# Substitutions in a minibinder against a Colwelliaceae abasic site processing protein

The target was an abasic site processing protein from Colwelliaceae, or possibly one domain of it.

Target sequence: MCGRINVIDDPLCQLVSDVLGINFATESNPDLCPSQKVATIIQPGQFQQLNADWGLNTHWQSSLLINARAEQVASKPTFKDAFVHSRCLVPCSGWYEWKSVTTDNKAQKQKYLFSHSDNEPFYMAGILFNPESPQLVTLTTQARDHCNDYHHRMPVLIPKEEISAWFDTPSHQLNELMHNATTTTIKVAKVA

Starting minibinder: MPFRPSDAIALFDRAAKDPDLRARMTNSEFAIYILAKNSDDLSPEDKARLAALYRRYLALVERQ

A model of the two together, with the target as the first chain:
């Protein structure tokens, strides 16, 4: 489950600010969890930062909805309107996954950090709800290439060259952009 | 070019009347609404009108 984000402000804030032409600012949170504030990017004519709570409250369950599967987001009643009207990006330094491993004949969970090999930002795709108190749901897709060795899902990552397309393309034409076509810039490291 | 909060009312009013415009509106609606409803540039009457237009816009999109 893509439910833990790594945010390290230096160099993230400067690199995002340069890419988007804005003053992007967030505090470091190397262990950003559901329910916490997340800096997102929206485009109400030009790029702007909006802080949102990670996770959607619903009336039918007590747990937050934190992810939506990109393969279904355009058709699921819970997500389809937000996918048309309230797409966003989450600039981050990386994300975590846990993998069951056997060490000395004992099953354990090993934490792995996924990060950019050139220390550039990732831009996770998301959708926003409740404009009075914004709540974020991030998009996931099937894991590709070496990422699949750790977990079968991964966040949808929008290349910096495609950020304008993420916001400006009609939602029914976005499928190709959500498949994470290139994974060669993703490195994976064990975390103690 | 900065988005103007007063343009939001005109945008959603036009979008209610123009299916081709609705088809071209891809992602800005939530963000435009947030910016405009929180603006000091709109009177309370204009904010109430904006909210009504936004609800109507969402209903039209949902029927498509």
């Amino acid at each position: 489950m893509c439910g833990r984000i790594n945010v390290i402000d230096d160099p993230l804030c400067q690199l995002v600010s340069d890419v988007l032409g804005i003053n992007f600012a967030t505090e470091s949170n190397p262990d950003l969890c559901p329910s916490q504030k997340v800096a997102t990017i929206i485009q109400p004519g030009q790029f702007q930062q909006l802080n949102a709570d990670w996770g959607l409250n619903t009336h039918w369950q007590s747990s937050l909805l934190i992810n939506a599967r990109a393969e279904q987001v355009a058709s699921k009643p819970t997500f389809k309107d937000a996918f048309v009207h309230s797409r966003c990006l989450v600039p981050c330094s990386g994300w975590y996954e846990w993998k069951s491993v056997t060490t000395d004949n004992k099953a354990q969970k090993q934490k792995y950090l996924f990060s950019h090999s050139d220390n550039e930002p990732f831009y996770m795709a998301g959708i926003l709800f409740n404009p009075e108190s914004p709540q974020l749901v991030t998009l996931t897709t099937q894991a590709r290439d070496h990422c699949n060795d750790y977990h079968h899902r991964m966040p949808v990552l929008i290349p910096k060259e495609e950020i304008s397309a993420w916001f400006d393309t009609p939602s029914h034409q976005l499928n190709e952009l959500m498949h994470n076509a290139t994974t060669t810039t993703i490195k994976v490291a064990k975390v103690a | 070019m900065p988005f103007r909060p007063s343009d939001a009312i005109a945008l959603f009013d036009r979008a209610a009347k123009d299916p081709d415009l609705r088809a071209r509106m891809t992602n800005s609606e939530f963000a435009i609404y947030i910016l405009a409803k929180n603006s000091d540039d709109l009177s309370p009457e204009d904010k109430a009108r904006l909210a009504a237009l936004y609800r109507r816009y969402l209903a039209l999109v949902e029927r498509q």

Every structure here, and every gain, loss or lack of change in binding, was computed rather than measured.

## Ile34 to Lys

In the predictions, changing the binder's Ile34 to Lys seemed to diminish affinity relative to the starting design. Ile34, in the third helix, had rested against the target's Pro131. A proline ring offers a small nonpolar surface that suits a branched hydrocarbon, and lysine probably covered it less well while bringing in a charge that needed water. The variant could not be placed reliably on the target, so the starting design remained the parent sequence.

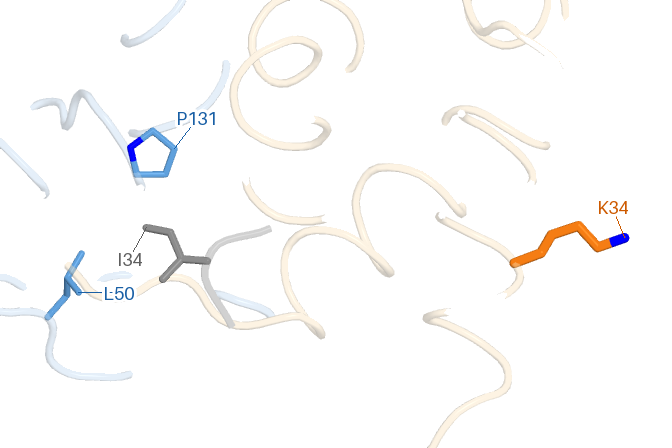
Ile34 to Lys, overlaid on the earlier pose near Leu50 and Pro131, with the old side chain in gray, the new one in orange and target residues in blue. Throughout, dashed lines are the polar contacts of just the one model drawn; only those that persist from model to model count as bonds in the text.

## Asn27 to Gln

Asn27 to Gln was flagged for a large predicted gain in affinity. In the third helix, Asn27 had lain against the target's Arg87 and Phe167 and hydrogen-bonded to the backbone of Arg87. Glutamine kept that bond, added one to the backbone of Phe167, and lay against His85 and Arg87. Its extra methylene plausibly let the amide reach both stretches of main chain.

The whole binder also shifted. Its Arg22 gained a salt bridge to the target's Asp81 and a backbone hydrogen bond to His85. Against that, its Glu29 and Phe30 lost their hydrogen bonds to His85, Phe30 left the target's Leu128, and Asp13 came close to the like-charged Glu132 of the target. The benefit may therefore have owed as much to the new seating as to the amide itself. This variant became the parent sequence.

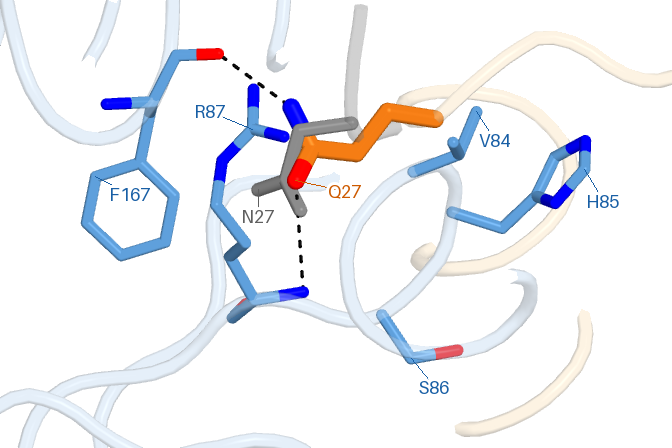
Asn27 to Gln, with target residues Val84, His85, Ser86, Arg87 and Phe167.

## Ala23 to Tyr

When Ala23 was replaced by Tyr, the computed verdict on binding was severe impairment. Ala23, in the binder's second helix, had only grazed the target's His85, and the variant had no dependable binding pose. With so little contact to lose, a likelier explanation was that the large ring crowded the approach to His85, where the neighboring Arg22 was anchored. Alanine was retained.

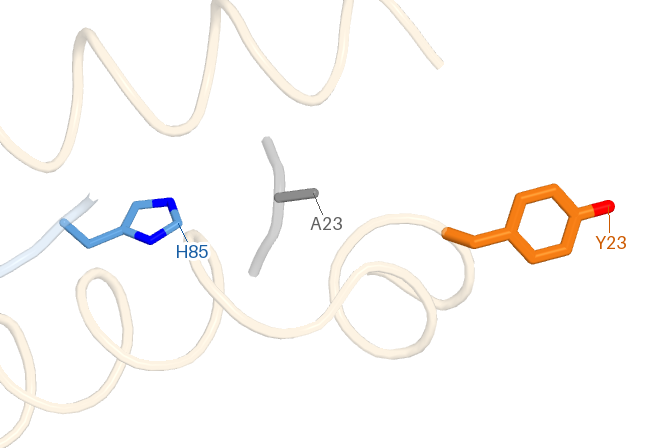
Ala23 to Tyr, overlaid on the earlier pose beside the target's His85.

## Arg49 to Ser

Arg49 to Ser appeared to weaken predicted binding greatly. From the binder's fourth helix, Arg49 had reached the target loop at Pro44 and Gly45. The long aliphatic stem of arginine can lie along such a surface while its charged tip stays wet. Serine was presumably too short to do so, and it is also a poorer helix former. The model found no convincing complex, and the parent sequence stood.

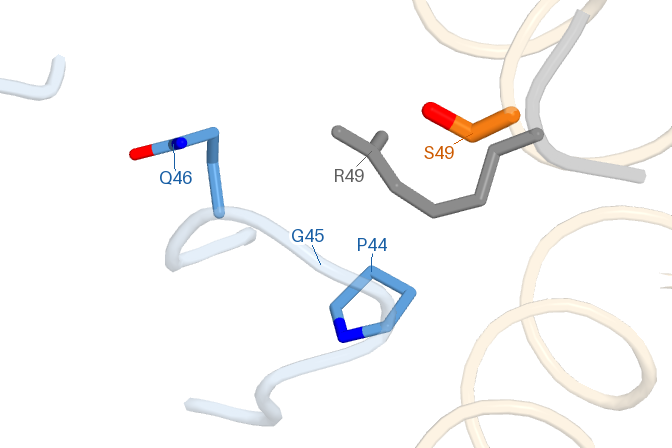
Arg49 to Ser, with the target's Pro44, Gly45 and Gln46.

## Ala31 to Lys

The prediction for Ala31 to Lys pointed to a large loss of affinity. The methyl group of Ala31, in the third helix, had sat against the target's Pro44. Alanine lets a helix come very close to its partner, and a long, charged side chain probably could not be accommodated in the same space. No trustworthy pose emerged, and the substitution was dropped.

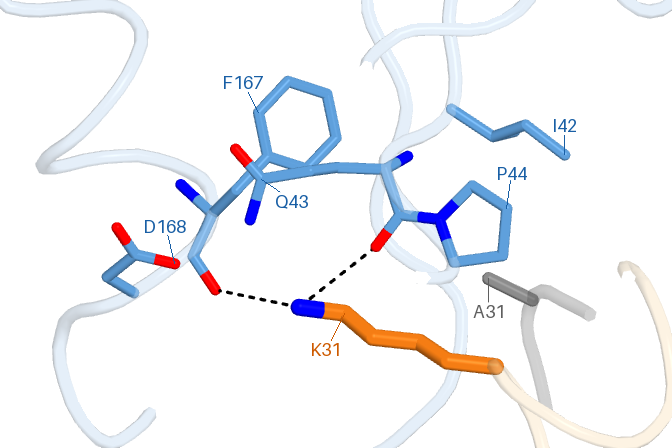
Ala31 to Lys, among target residues Ile42, Gln43, Pro44, Phe167 and Asp168.

## Met25 to Phe

With Phe in place of Met25, modelled binding was strongly impaired. Met25 lay in the loop before the binder's third helix and hydrogen-bonded to the target's His85 through its backbone. Phenylalanine has the same backbone atoms, so that contact alone did not explain why the variant's placement became uncertain. A rigid ring may have reshaped a loop that had accommodated flexible methionine. Met25 stayed.

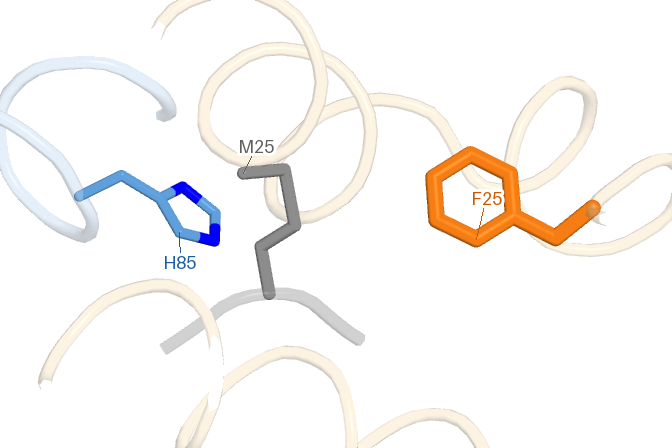
Met25 to Phe, overlaid on the earlier pose next to the target's His85.

## Ser28 to Gly

Ser28 to Gly seemed to cut predicted affinity sharply. Ser28, near the start of the binder's third helix, had made only glancing contact with the target's Gln43 and Pro44. Glycine removed a polar group from beside that loop and would also have loosened the helix, and either change might have mattered. The variant had no well-defined pose and was set aside.

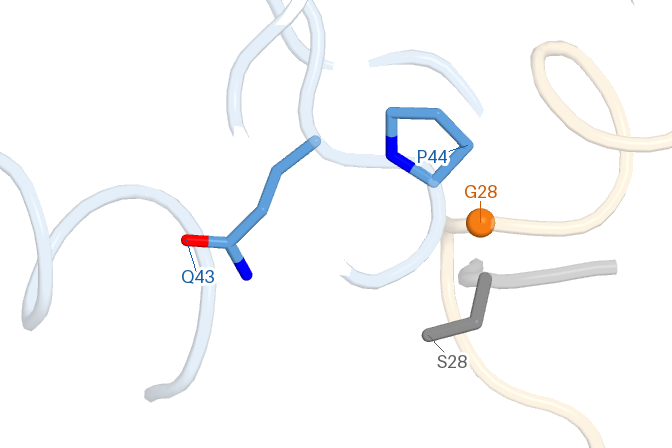
Ser28 to Gly, with the target's Gln43 and Pro44.

## Ser28 to Leu

Ser28 to Leu was flagged for a large computed loss of affinity. Where serine had brushed the target's Gln43 and Pro44, leucine introduced a bulky hydrocarbon, and again no reliable complex resulted. Since both removing and enlarging the side chain were costly, the position may have needed a compact polar group able to face the loop's backbone. The parent sequence kept its serine.

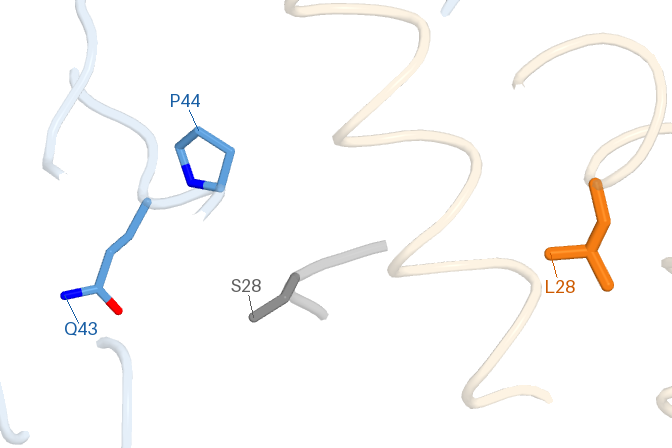
Ser28 to Leu, overlaid on the earlier pose near the target's Gln43 and Pro44.

## Lys37 to Leu

Once Lys37 was changed to Leu, the prediction was for weaker binding. Lys37, late in the third helix, had lain across the target's Pro131 and Glu132 and formed a salt bridge with the glutamate. Leucine still touched both residues but could not pair with the charge.

Elsewhere, the binder's Ile34 reached the target's Pro134, its Leu35 reached Pro44, and its Asp13 moved away from Glu132, but Arg22 lost its salt bridge to Asp81 and its backbone bond to His85. The added nonpolar contact apparently did not repay the polar losses, and lysine was kept.

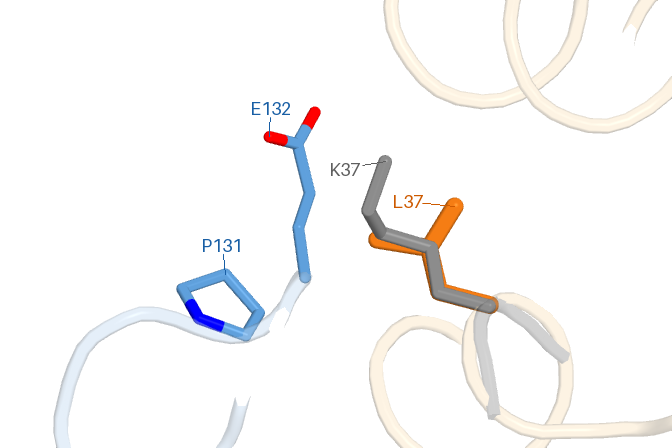
Lys37 to Leu, with the target's Pro131 and Glu132.

## Ile34 to Pro and Leu35 to Ala

Together, Ile34 to Pro and Leu35 to Ala appeared to reduce modelled affinity drastically. In the parent sequence, Ile34 had contacted the target's Leu50 and Pro131, and Leu35 had contacted Gln48. The variant could not be positioned with any certainty. Proline lacks the backbone amide hydrogen that a helix needs and may have distorted the main binding helix, while alanine gave up most of leucine's surface. Their separate shares could not be told, and neither was carried forward.

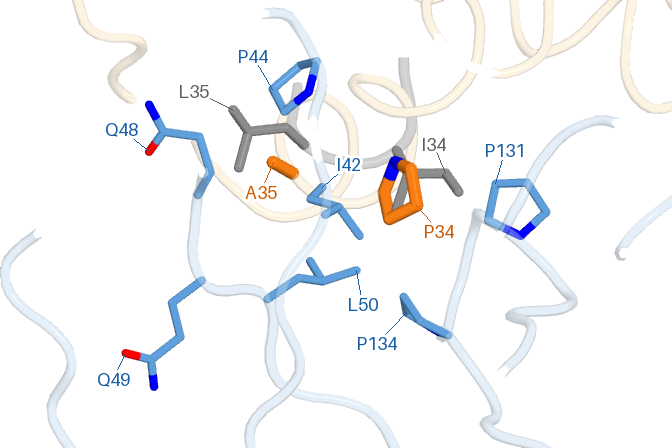
Ile34 to Pro and Leu35 to Ala, overlaid on the earlier pose with target residues including Gln48, Leu50 and Pro131.

## Ile32 to Leu

The prediction for Ile32 to Leu indicated a gain in affinity. Both side chains, on the third helix, rested against the target's Pro44, so the differences lay around them. The binder's Ser28 gained a hydrogen bond to the backbone of Pro44, and Leu35 came into contact with the same proline. Asp13 no longer sat near the target's Glu132, though Arg49 lost touch with Gly45.

Leucine branches farther from the backbone than isoleucine and is more at home in a helix, which may have let this face settle better against the loop. The variant became the parent sequence, carrying Gln27 and Leu32.

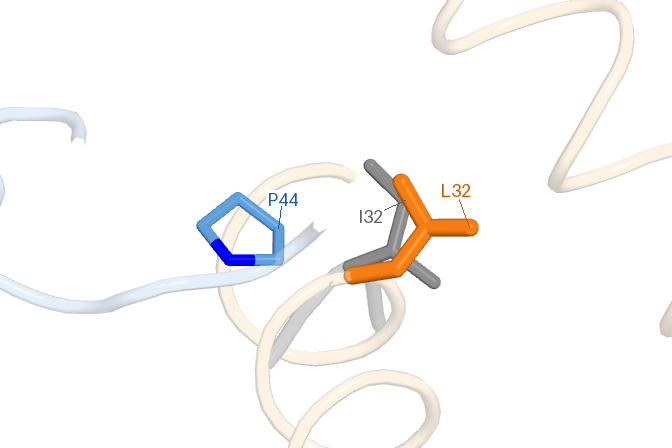
Ile32 to Leu, beside the target's Pro44.

## Phe30 to Tyr

With Tyr substituted for Phe30, computed binding was essentially unchanged. Phe30, in the third helix, had touched the target's His85, Ser86 and Pro131. Tyrosine kept His85 and Ser86 but lost Pro131, and its hydroxyl gained no hydrogen bond to the target. The site seemed to accept either ring, and phenylalanine was retained.

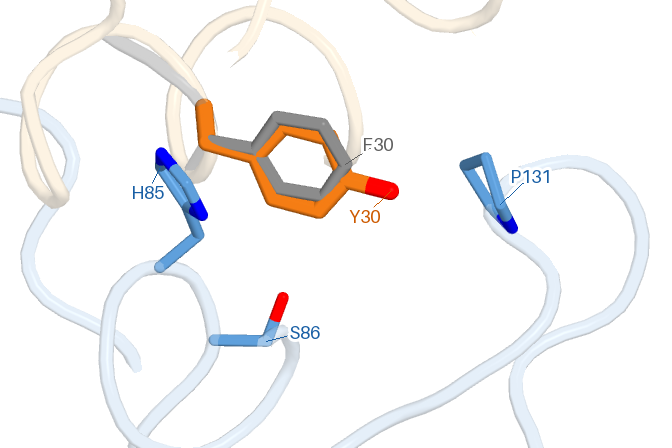
Phe30 to Tyr, with the target's His85, Ser86 and Pro131.

## Ser28 to Asn

Ser28 to Asn seemed to leave predicted affinity intact. Serine had by then been hydrogen-bonded to the backbone of the target's Pro44. Asparagine bonded to the backbone of Gln43 instead, and the binder's Arg49 regained contact with Gly45. Although glycine and leucine had been tried in an earlier parent sequence, the comparison suggested that a small side chain able to bond to this loop mattered more than its exact partner. With no clear gain, Ser28 stayed.

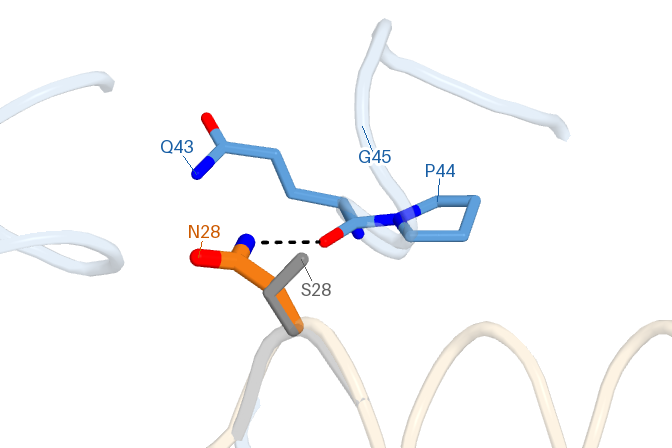
Ser28 to Asn, with the target's Gln43, Pro44 and Gly45.

## Arg22 to Tyr

Arg22 to Tyr was flagged for a steep drop in predicted affinity. From the second helix, Arg22 had lain against the target's Asp81, formed a salt bridge with it, and made a backbone hydrogen bond to His85. Tyrosine could not supply the positive charge, and the variant had no credible pose. This suggested that the ion pair helped hold that edge of the binder in place. Arginine was kept.

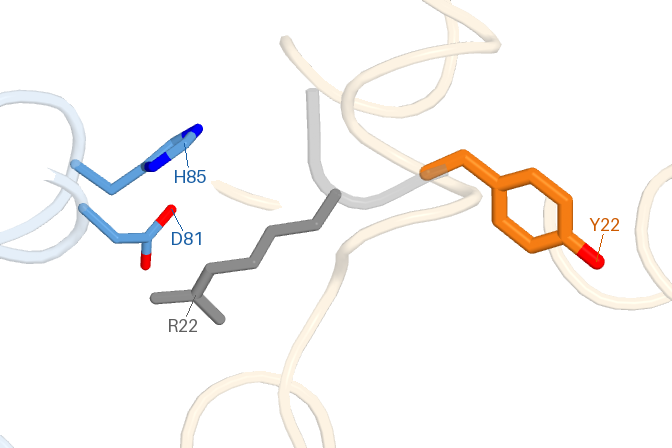
Arg22 to Tyr, overlaid on the earlier pose near the target's Asp81 and His85.

## Ala15 to Ile and Leu35 to Ile

When Ala15 to Ile and Leu35 to Ile were introduced together, the computed verdict on binding was improvement. Position 15, in the binder's first helix, had no consistent contact with the target as either residue. Leu35 had touched the target's Pro44, whereas Ile35 spread across Ile42, Pro44 and Gln48.

That broader fit offered a visible explanation, but Ile15 could have helped indirectly through the binder's own fold, and neither substitution was tested alone. Both entered the parent sequence.

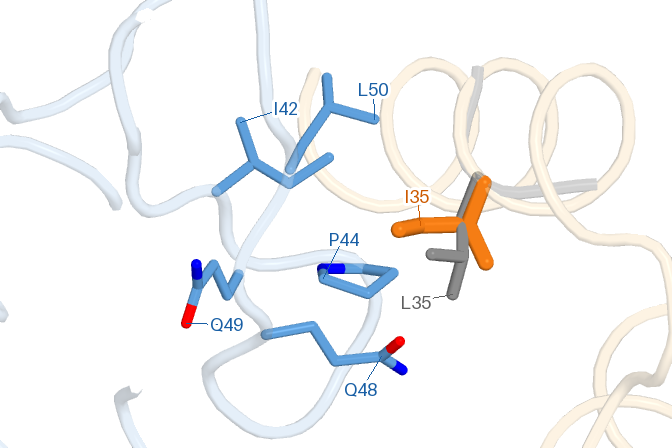
Leu35 to Ile, with the target's Ile42, Pro44, Gln48, Gln49 and Leu50.

## Ala31 to Met

Ala31 to Met appeared to lower predicted affinity. Alanine had fitted against the target's Ile42 and Pro44, and methionine kept these while extending to Gln43 and Ser86. However, the binder's Leu32 lost Pro44 and its Ile34 lost Leu50. The longer side chain probably propped the helix away from the target, gaining contacts at its neighbors' expense. Since uncharged methionine and charged lysine both did harm here, size seemed the shared problem. Alanine remained.

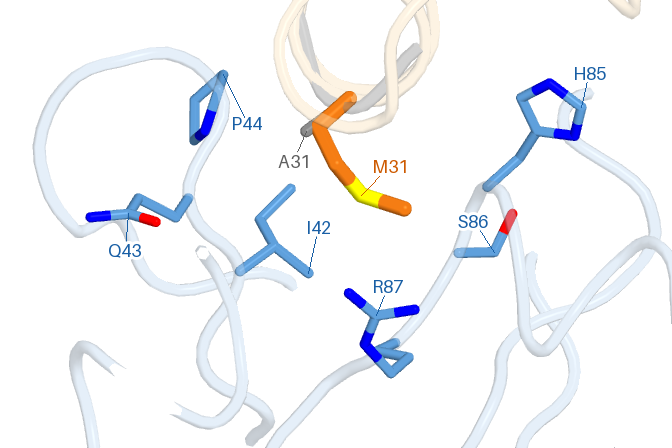
Ala31 to Met, with target residues including Ile42, Gln43, Pro44 and Ser86.

## The final design and what the target favored

The best design carried Ala15 to Ile, Asn27 to Gln, Ile32 to Leu and Leu35 to Ile. It had a confidently modelled interface and was predicted to bind far better than the starting design.

Final sequence: MPFRPSDAIALFDRIAKDPDLRARMTQSEFALYIIAKNSDDLSPEDKARLAALYRRYLALVERQ

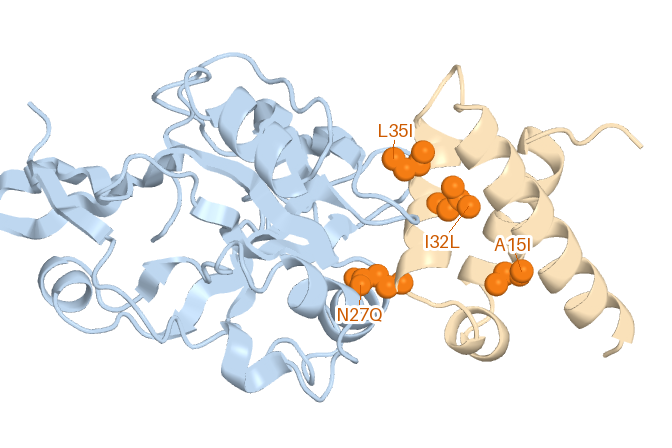
The final complex, with the target in pale blue, the binder in pale orange and the side chains that differ from the start as orange spheres.

The predictions favored a binder whose third helix laid a close-fitting nonpolar face on the target. Small Ala31, with Leu32 and Ile35, covered the target's Pro44 and neighboring Ile42. Hydrophobic Ile34 spanned Leu50 and Pro131, and position 30 accepted either Phe or Tyr against His85.

Around that face, the predictions favored polar groups of the right reach: Gln27 for the backbone of the target's Arg87 and Phe167, Ser or Asn at 28 for the backbone of Gln43 or Pro44, and positively charged Arg22 for Asp81. Lysine was preferred to leucine at 37, beside Glu132, although its salt bridge was absent from the final model. Arginine was preferred to serine at 49, although it was not among the final contacts.

The predictions disfavored long side chains at 31, lysine at 34, glycine or leucine at 28, proline at 34 paired with alanine at 35, and aromatic rings at 22, 23 or 25, where the binder approached the target's His85.